A nanobody against a bacterial ester cyclase

The starting design is a nanobody with no well-defined predicted position on its target, an ester cyclase from the Terrabacteria group.

Target sequence: MPDTELERNKAVVRRMVDEVLNEGRLDAIDELYAPALAAGARRWIAPFRASFPDMHMDVVDLIAEGDKVVGRFTCSGTHLGEWLRDAPTGRRFEKVDEVYIFRLRAGRIIHAWGIEDTLGRLEQLGLR

Starting nanobody: QVQLVESGGGLVQAGDSLRLSCAASGLTGTITVVGWFRQAPGREREFVASIAVDTDTTYGTDSVKGRFAISRDNAKNTMYLQMNSLKPEDTAVYYCAAVIKSSSGINTLYWGQGTQVTVSS

All structures and outcomes here are computed, so each verdict reflects a modelled interface and not a laboratory measurement. Each variant is built on the best design so far, called the reference, and compared with it. Residues are numbered sequentially along each chain, not by an antibody scheme, and CDR1 to CDR3 are the nanobody's variable loops.

1. I106K replaces a CDR3 isoleucine, which has no assignable contacts, with lysine. The change is predicted to stabilize the complex, and the variant becomes the reference. K106 lies against target E23, and their backbones share a hydrogen bond. No salt bridge appears, so the gain may owe less to charge than to removing a β-branched residue that restricts the backbone.

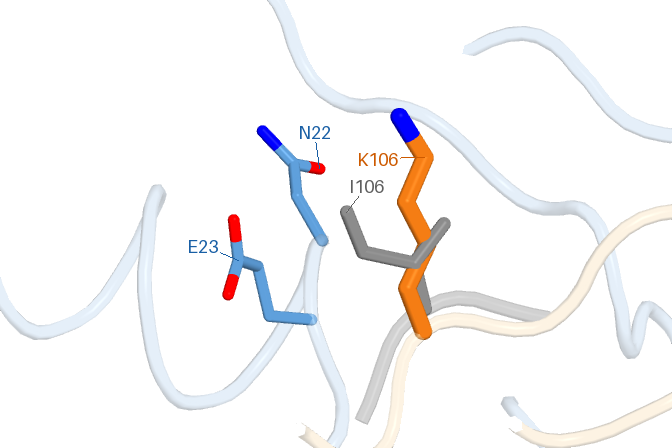
I106K beside target N22 and E23, with the old side chain gray, the new one orange and target residues blue. Throughout, dashed lines are the polar contacts of just the one model drawn; a bond that most other predictions lack is treated as absent in the text.

2. V33S/S50I/Y59R alters CDR1 and CDR2. In the reference, V33 grazes target P53 and L80, S50 grazes L80 and P88, and Y59 rests on E82, A87 and P88. The variant ranks lower and cannot be placed reliably. Losing nonpolar surface at 33, crowding at 50 or removing the ring at 59 could each contribute.

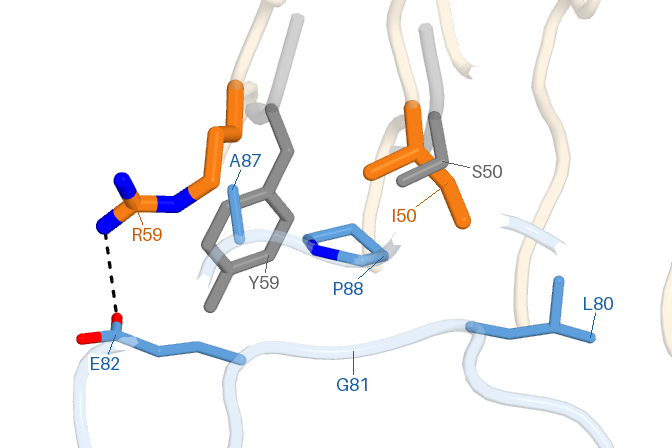
Y59R and S50I near target L80, E82, A87 and P88.

3. S104D/G105R/N107G rewrites part of CDR3. S104 brushes target E23 and R25, the G105 backbone hydrogen-bonds to target R49, and N107 lies on target P53 and bonds to its backbone. Predicted affinity is lower, and no clear binding mode remains. Moving the glycine may reshape the loop, while N107G also deletes a hydrogen-bonding side chain.

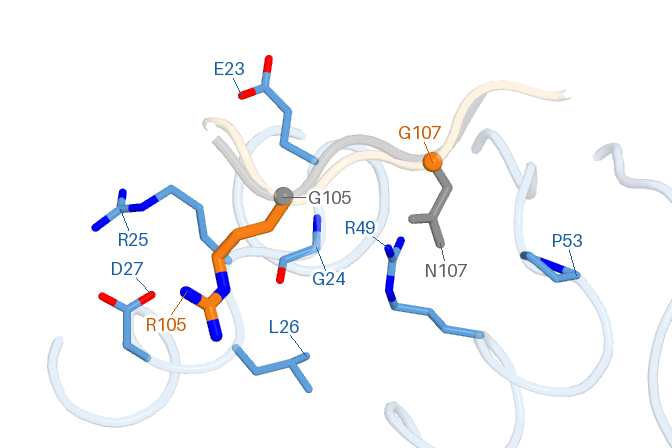
G105R and N107G with target E23, R25, R49 and P53.

4. Y59I puts a branched aliphatic side chain in place of the tyrosine that covers target E82, A87 and P88. It is predicted to be strongly deleterious, and the nanobody's position becomes uncertain. Flat aromatic rings often fit well against proline, and isoleucine probably cannot supply the same surface.

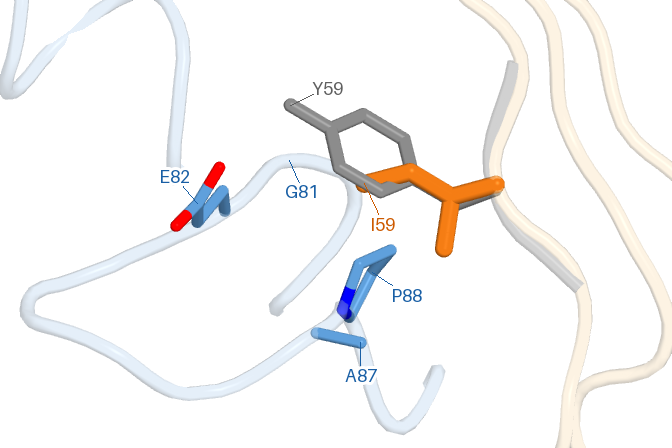
Y59I beside target E82, A87 and P88.

5. Y59F removes only the hydroxyl from the same tyrosine on target E82, A87 and P88. This variant ranks worse than the reference, though by less than Y59I, and has no dependable placement. Both ring and hydroxyl therefore seem to matter in this arrangement, although no hydrogen bond explains the hydroxyl's role.

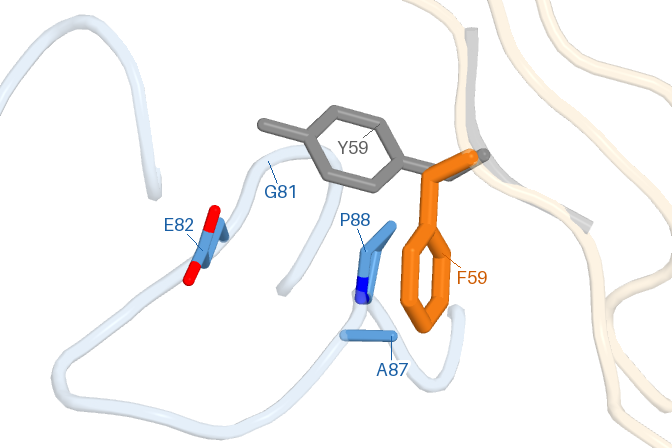
Y59F beside target E82, A87 and P88.

6. T57K/K101E/K106L changes two residues without persistent target contacts, T57 in CDR2 and K101 in CDR3, along with the lysine that meets target E23. The combination is predicted to destabilize the complex, leaving its geometry unresolved. A new glutamate might be unwelcome near acidic E23, but this variant cannot separate the three changes.

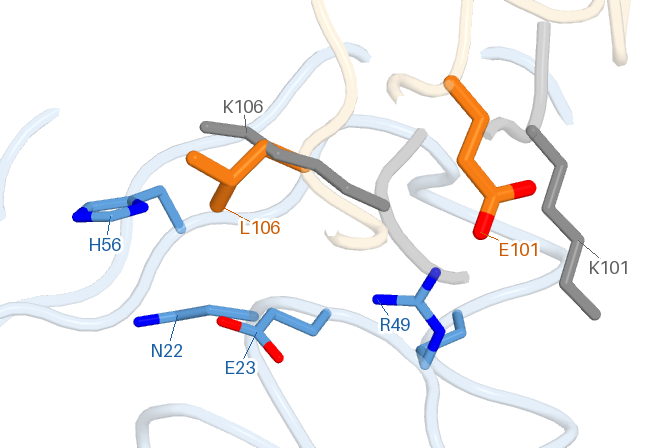
K106L and K101E with target N22, E23, R49 and H56.

7. Y59F/S104A/G105E alters the tyrosine on target E82, A87 and P88, the serine skimming E23 and R25, and the glycine bonded to R49. Predicted affinity falls, and no firm orientation emerges. Y59F is already unfavorable alone, so the result says little about the two CDR3 changes.

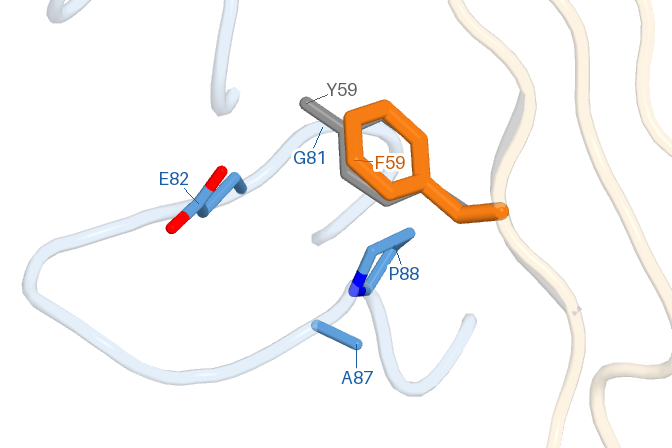
The Y59F change of this variant, with target E82, A87 and P88.

8. G105P substitutes proline for the glycine whose backbone bonds to target R49. The change is predicted to be deleterious, and the complex loses its defined arrangement. Proline restricts backbone angles and lacks an amide hydrogen, so it may exclude a loop shape that glycine allows.

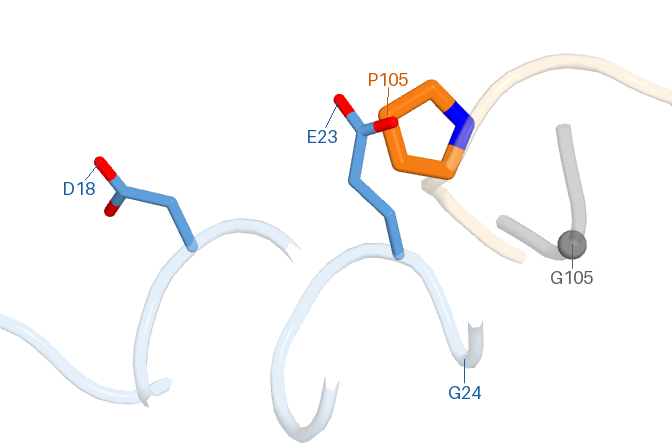
G105P near target D18, E23 and G24.

9. K106L, now alone, replaces the lysine that lies against target E23 and bonds to its backbone. It is predicted to be neutral, and the reference keeps K106. L106 only brushes target H56, and the bond from binder G105 to R49 disappears. In apparent compensation, binder V33 settles on target P53 and L80, and framework E44 forms a salt bridge with target R91. A positive charge at 106 thus seems dispensable, and the loss in variant 6 probably involves its other changes.

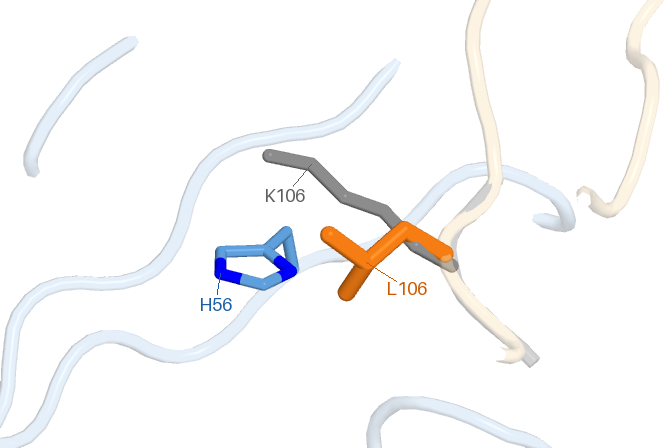
K106L with target H56.

10. S104Y/N107P/L109R changes CDR3 where S104 lightly meets target E23 and R25, N107 bonds to the P53 backbone, and L109 sits on T78 and L80. The variant ranks far lower, with no trustworthy placement. Proline removes the asparagine's amide group, and arginine brings charge to a largely nonpolar contact. Either could be costly, as could the bulk at 104.

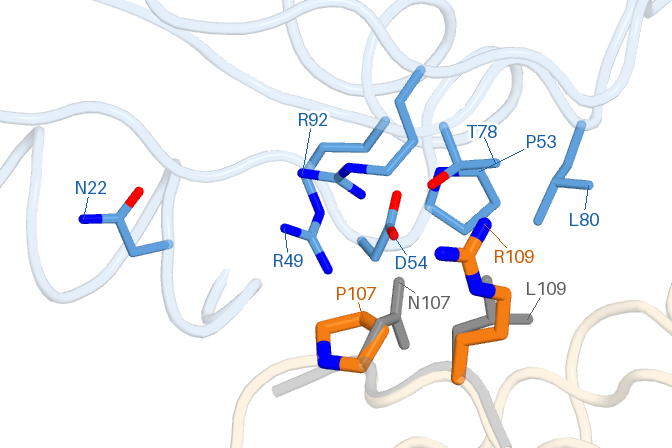
L109R and N107P with target P53, D54, T78 and L80.

11. Y59H/V99Y/N107W exchanges the tyrosine on target E82, A87 and P88 and enlarges two CDR3 residues that both touch target P53. It is predicted to destabilize the complex greatly, and no contacts can be assigned. Two large rings may overfill the space around P53, though the loss of Y59 could also account for much of the effect.

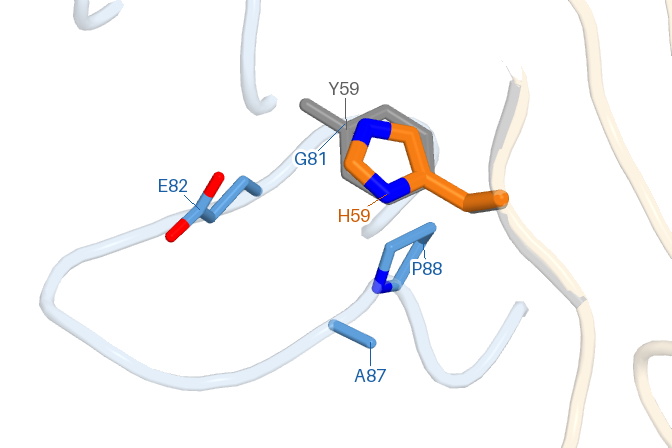
Y59H beside target E82, A87 and P88.

12. Y59W/N107K/L109H alters three contact points: Y59 on target E82, A87 and P88, N107 on P53, and L109 on T78 and L80. Predicted affinity is much lower, and the nanobody finds no settled position. Disturbing two packing sites and a hydrogen bond together is plausibly too much for this interface, but no single change can be blamed.

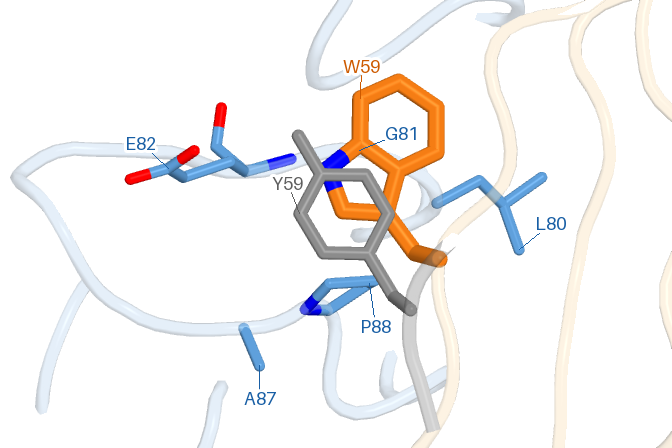
Y59W with target L80, E82, A87 and P88.

13. V33Y/T57K/S102D enlarges the CDR1 valine that just reaches target P53 and L80, and adds charges at two positions with no lasting target contact. The variant ranks far higher and becomes the reference, carrying all three changes along with K106. Y33 packs against P53 and L80 and hydrogen-bonds to the L80 backbone, while K57 and D102 still lack steady partners. The nanobody also shifts: its F37 gains contact with target P88, E44 pairs with R91, and V99 reaches D54. It gives up the contacts of F47 with target T89, Y59 with P88, and G105 with R49. The contacts suggest that tyrosine fills space valine left open, though the added charges may contribute indirectly.

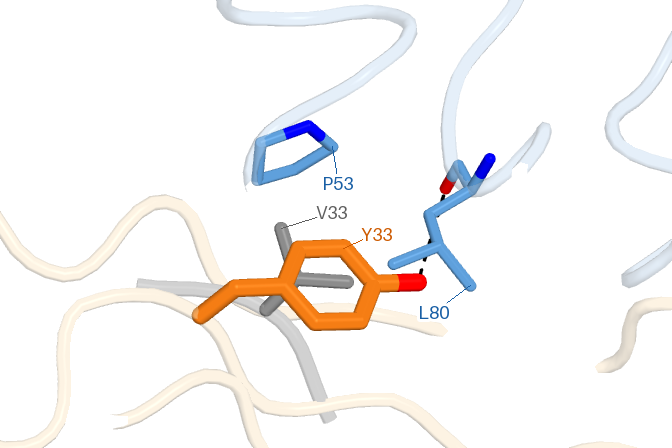
V33Y with target P53 and L80.

14. K101R/N107Y/L109K acts on CDR3 in its new position. Here K101 lies on target E23 and bonds to its backbone, N107 bonds to the backbone of target N22, and L109 covers D54, T78 and L80. The set is predicted to be strongly deleterious, and the binding mode becomes indeterminate. Likely causes include losing the compact polar group at 107 and placing a charge against target L80, though neither is isolated.

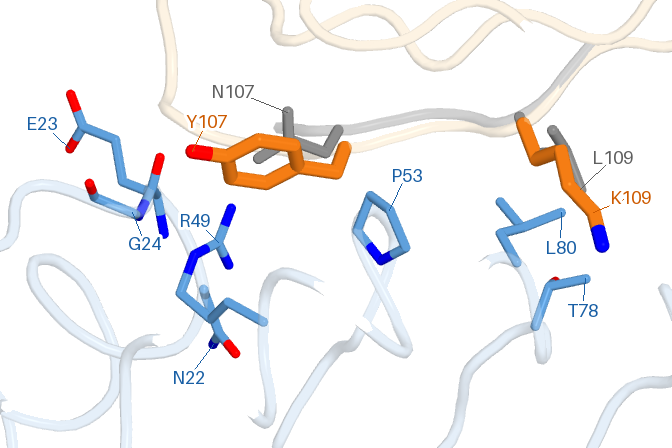
N107Y and L109K with target N22, E23, P53, T78 and L80.

15. Y33F takes the hydroxyl from the tyrosine that rests on target P53 and L80 and bonds to the L80 backbone. Predicted affinity is lower. The ring keeps both packing partners, but the hydrogen bond is gone, and binder L109 and W111 lose touch with target D54 and G90, respectively. The hydroxyl appears to hold the nanobody in a register that supports those contacts.

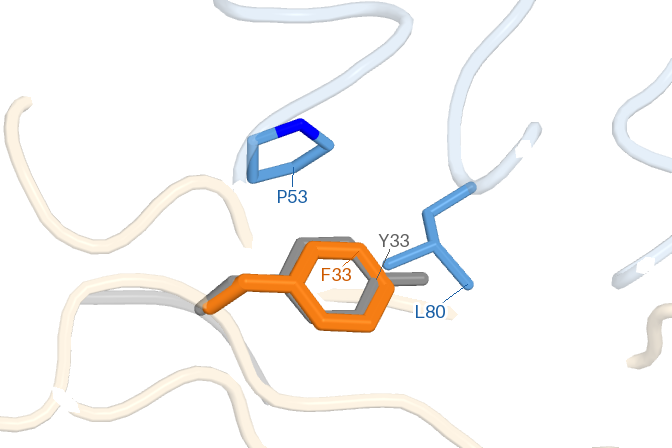
Y33F with target P53 and L80.

16. L109M replaces the leucine on target D54, T78 and L80 with a more flexible nonpolar residue of similar size. The variant ranks about level with the reference, which retains L109. Methionine touches the same residues, suggesting that this site accepts moderate hydrophobic bulk in more than one shape.

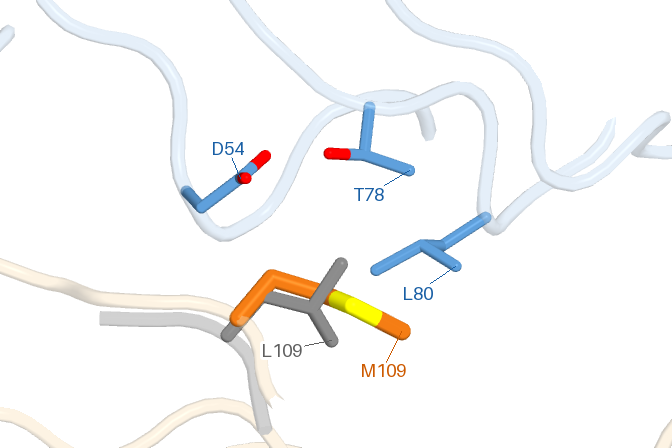
L109M with target D54, T78 and L80.

17. V99M lengthens the CDR3 side chain that sits against target P53 and D54. It is predicted to destabilize the complex severely. M99 keeps D54 but loses P53. Elsewhere in the binder, K101 stops packing against target E23, L109 leaves D54, and N107 trades its bond to N22 for contact with D54. The longer side chain probably does not fit where valine does and displaces the surrounding loop.

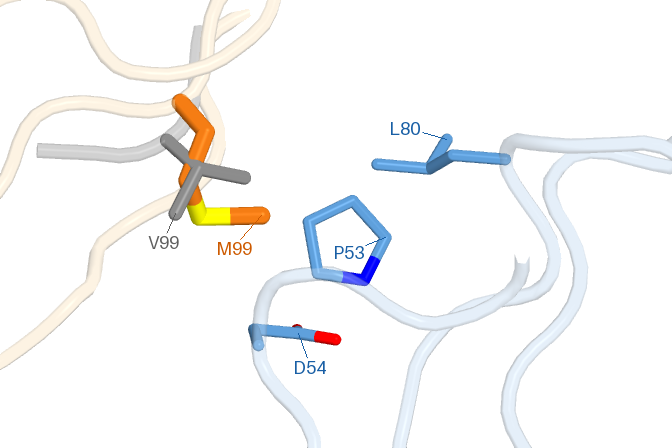
V99M with target P53, D54 and L80.

The best design overall is variant 13, which differs from the start by V33Y/T57K/S102D/I106K. It ranks far better than the starting nanobody, and its interface is predicted with confidence.

Final sequence: QVQLVESGGGLVQAGDSLRLSCAASGLTGTITYVGWFRQAPGREREFVASIAVDTDKTYGTDSVKGRFAISRDNAKNTMYLQMNSLKPEDTAVYYCAAVIKDSSGKNTLYWGQGTQVTVSS

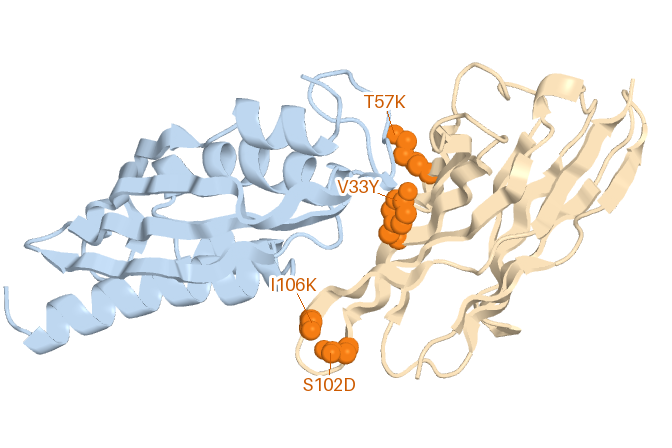
The whole final complex, with the target pale blue, the binder pale orange and the side chains that differ from the start as orange spheres.

The predictions favor a binder that covers target P53 and L80 with closely fitted side chains and hydrogen-bonds to the nearby backbone. Tyrosine at binder position 33 does both, and ranks above phenylalanine. Position 99 favors compact valine over methionine, whereas 109 accepts leucine or methionine. Binder K101 and N107 supply bonds to the backbones of target E23 and N22, although neither is tested alone. The framework completes the modelled interface: aromatic F37, F47 and W111 lie along target P88 to G90, and acidic E44 pairs with target R91.

Other preferences come from the arrangement before the shift, and may not carry over. There, lysine or leucine at 106 is favored over isoleucine, glycine at 105 over proline, and tyrosine at 59 over phenylalanine and especially isoleucine. In the final arrangement, the predictions argue against lengthening residue 99 or removing the hydroxyl of Y33. They also discourage replacing N107 or putting a charge at 109, though that evidence comes only from combined changes.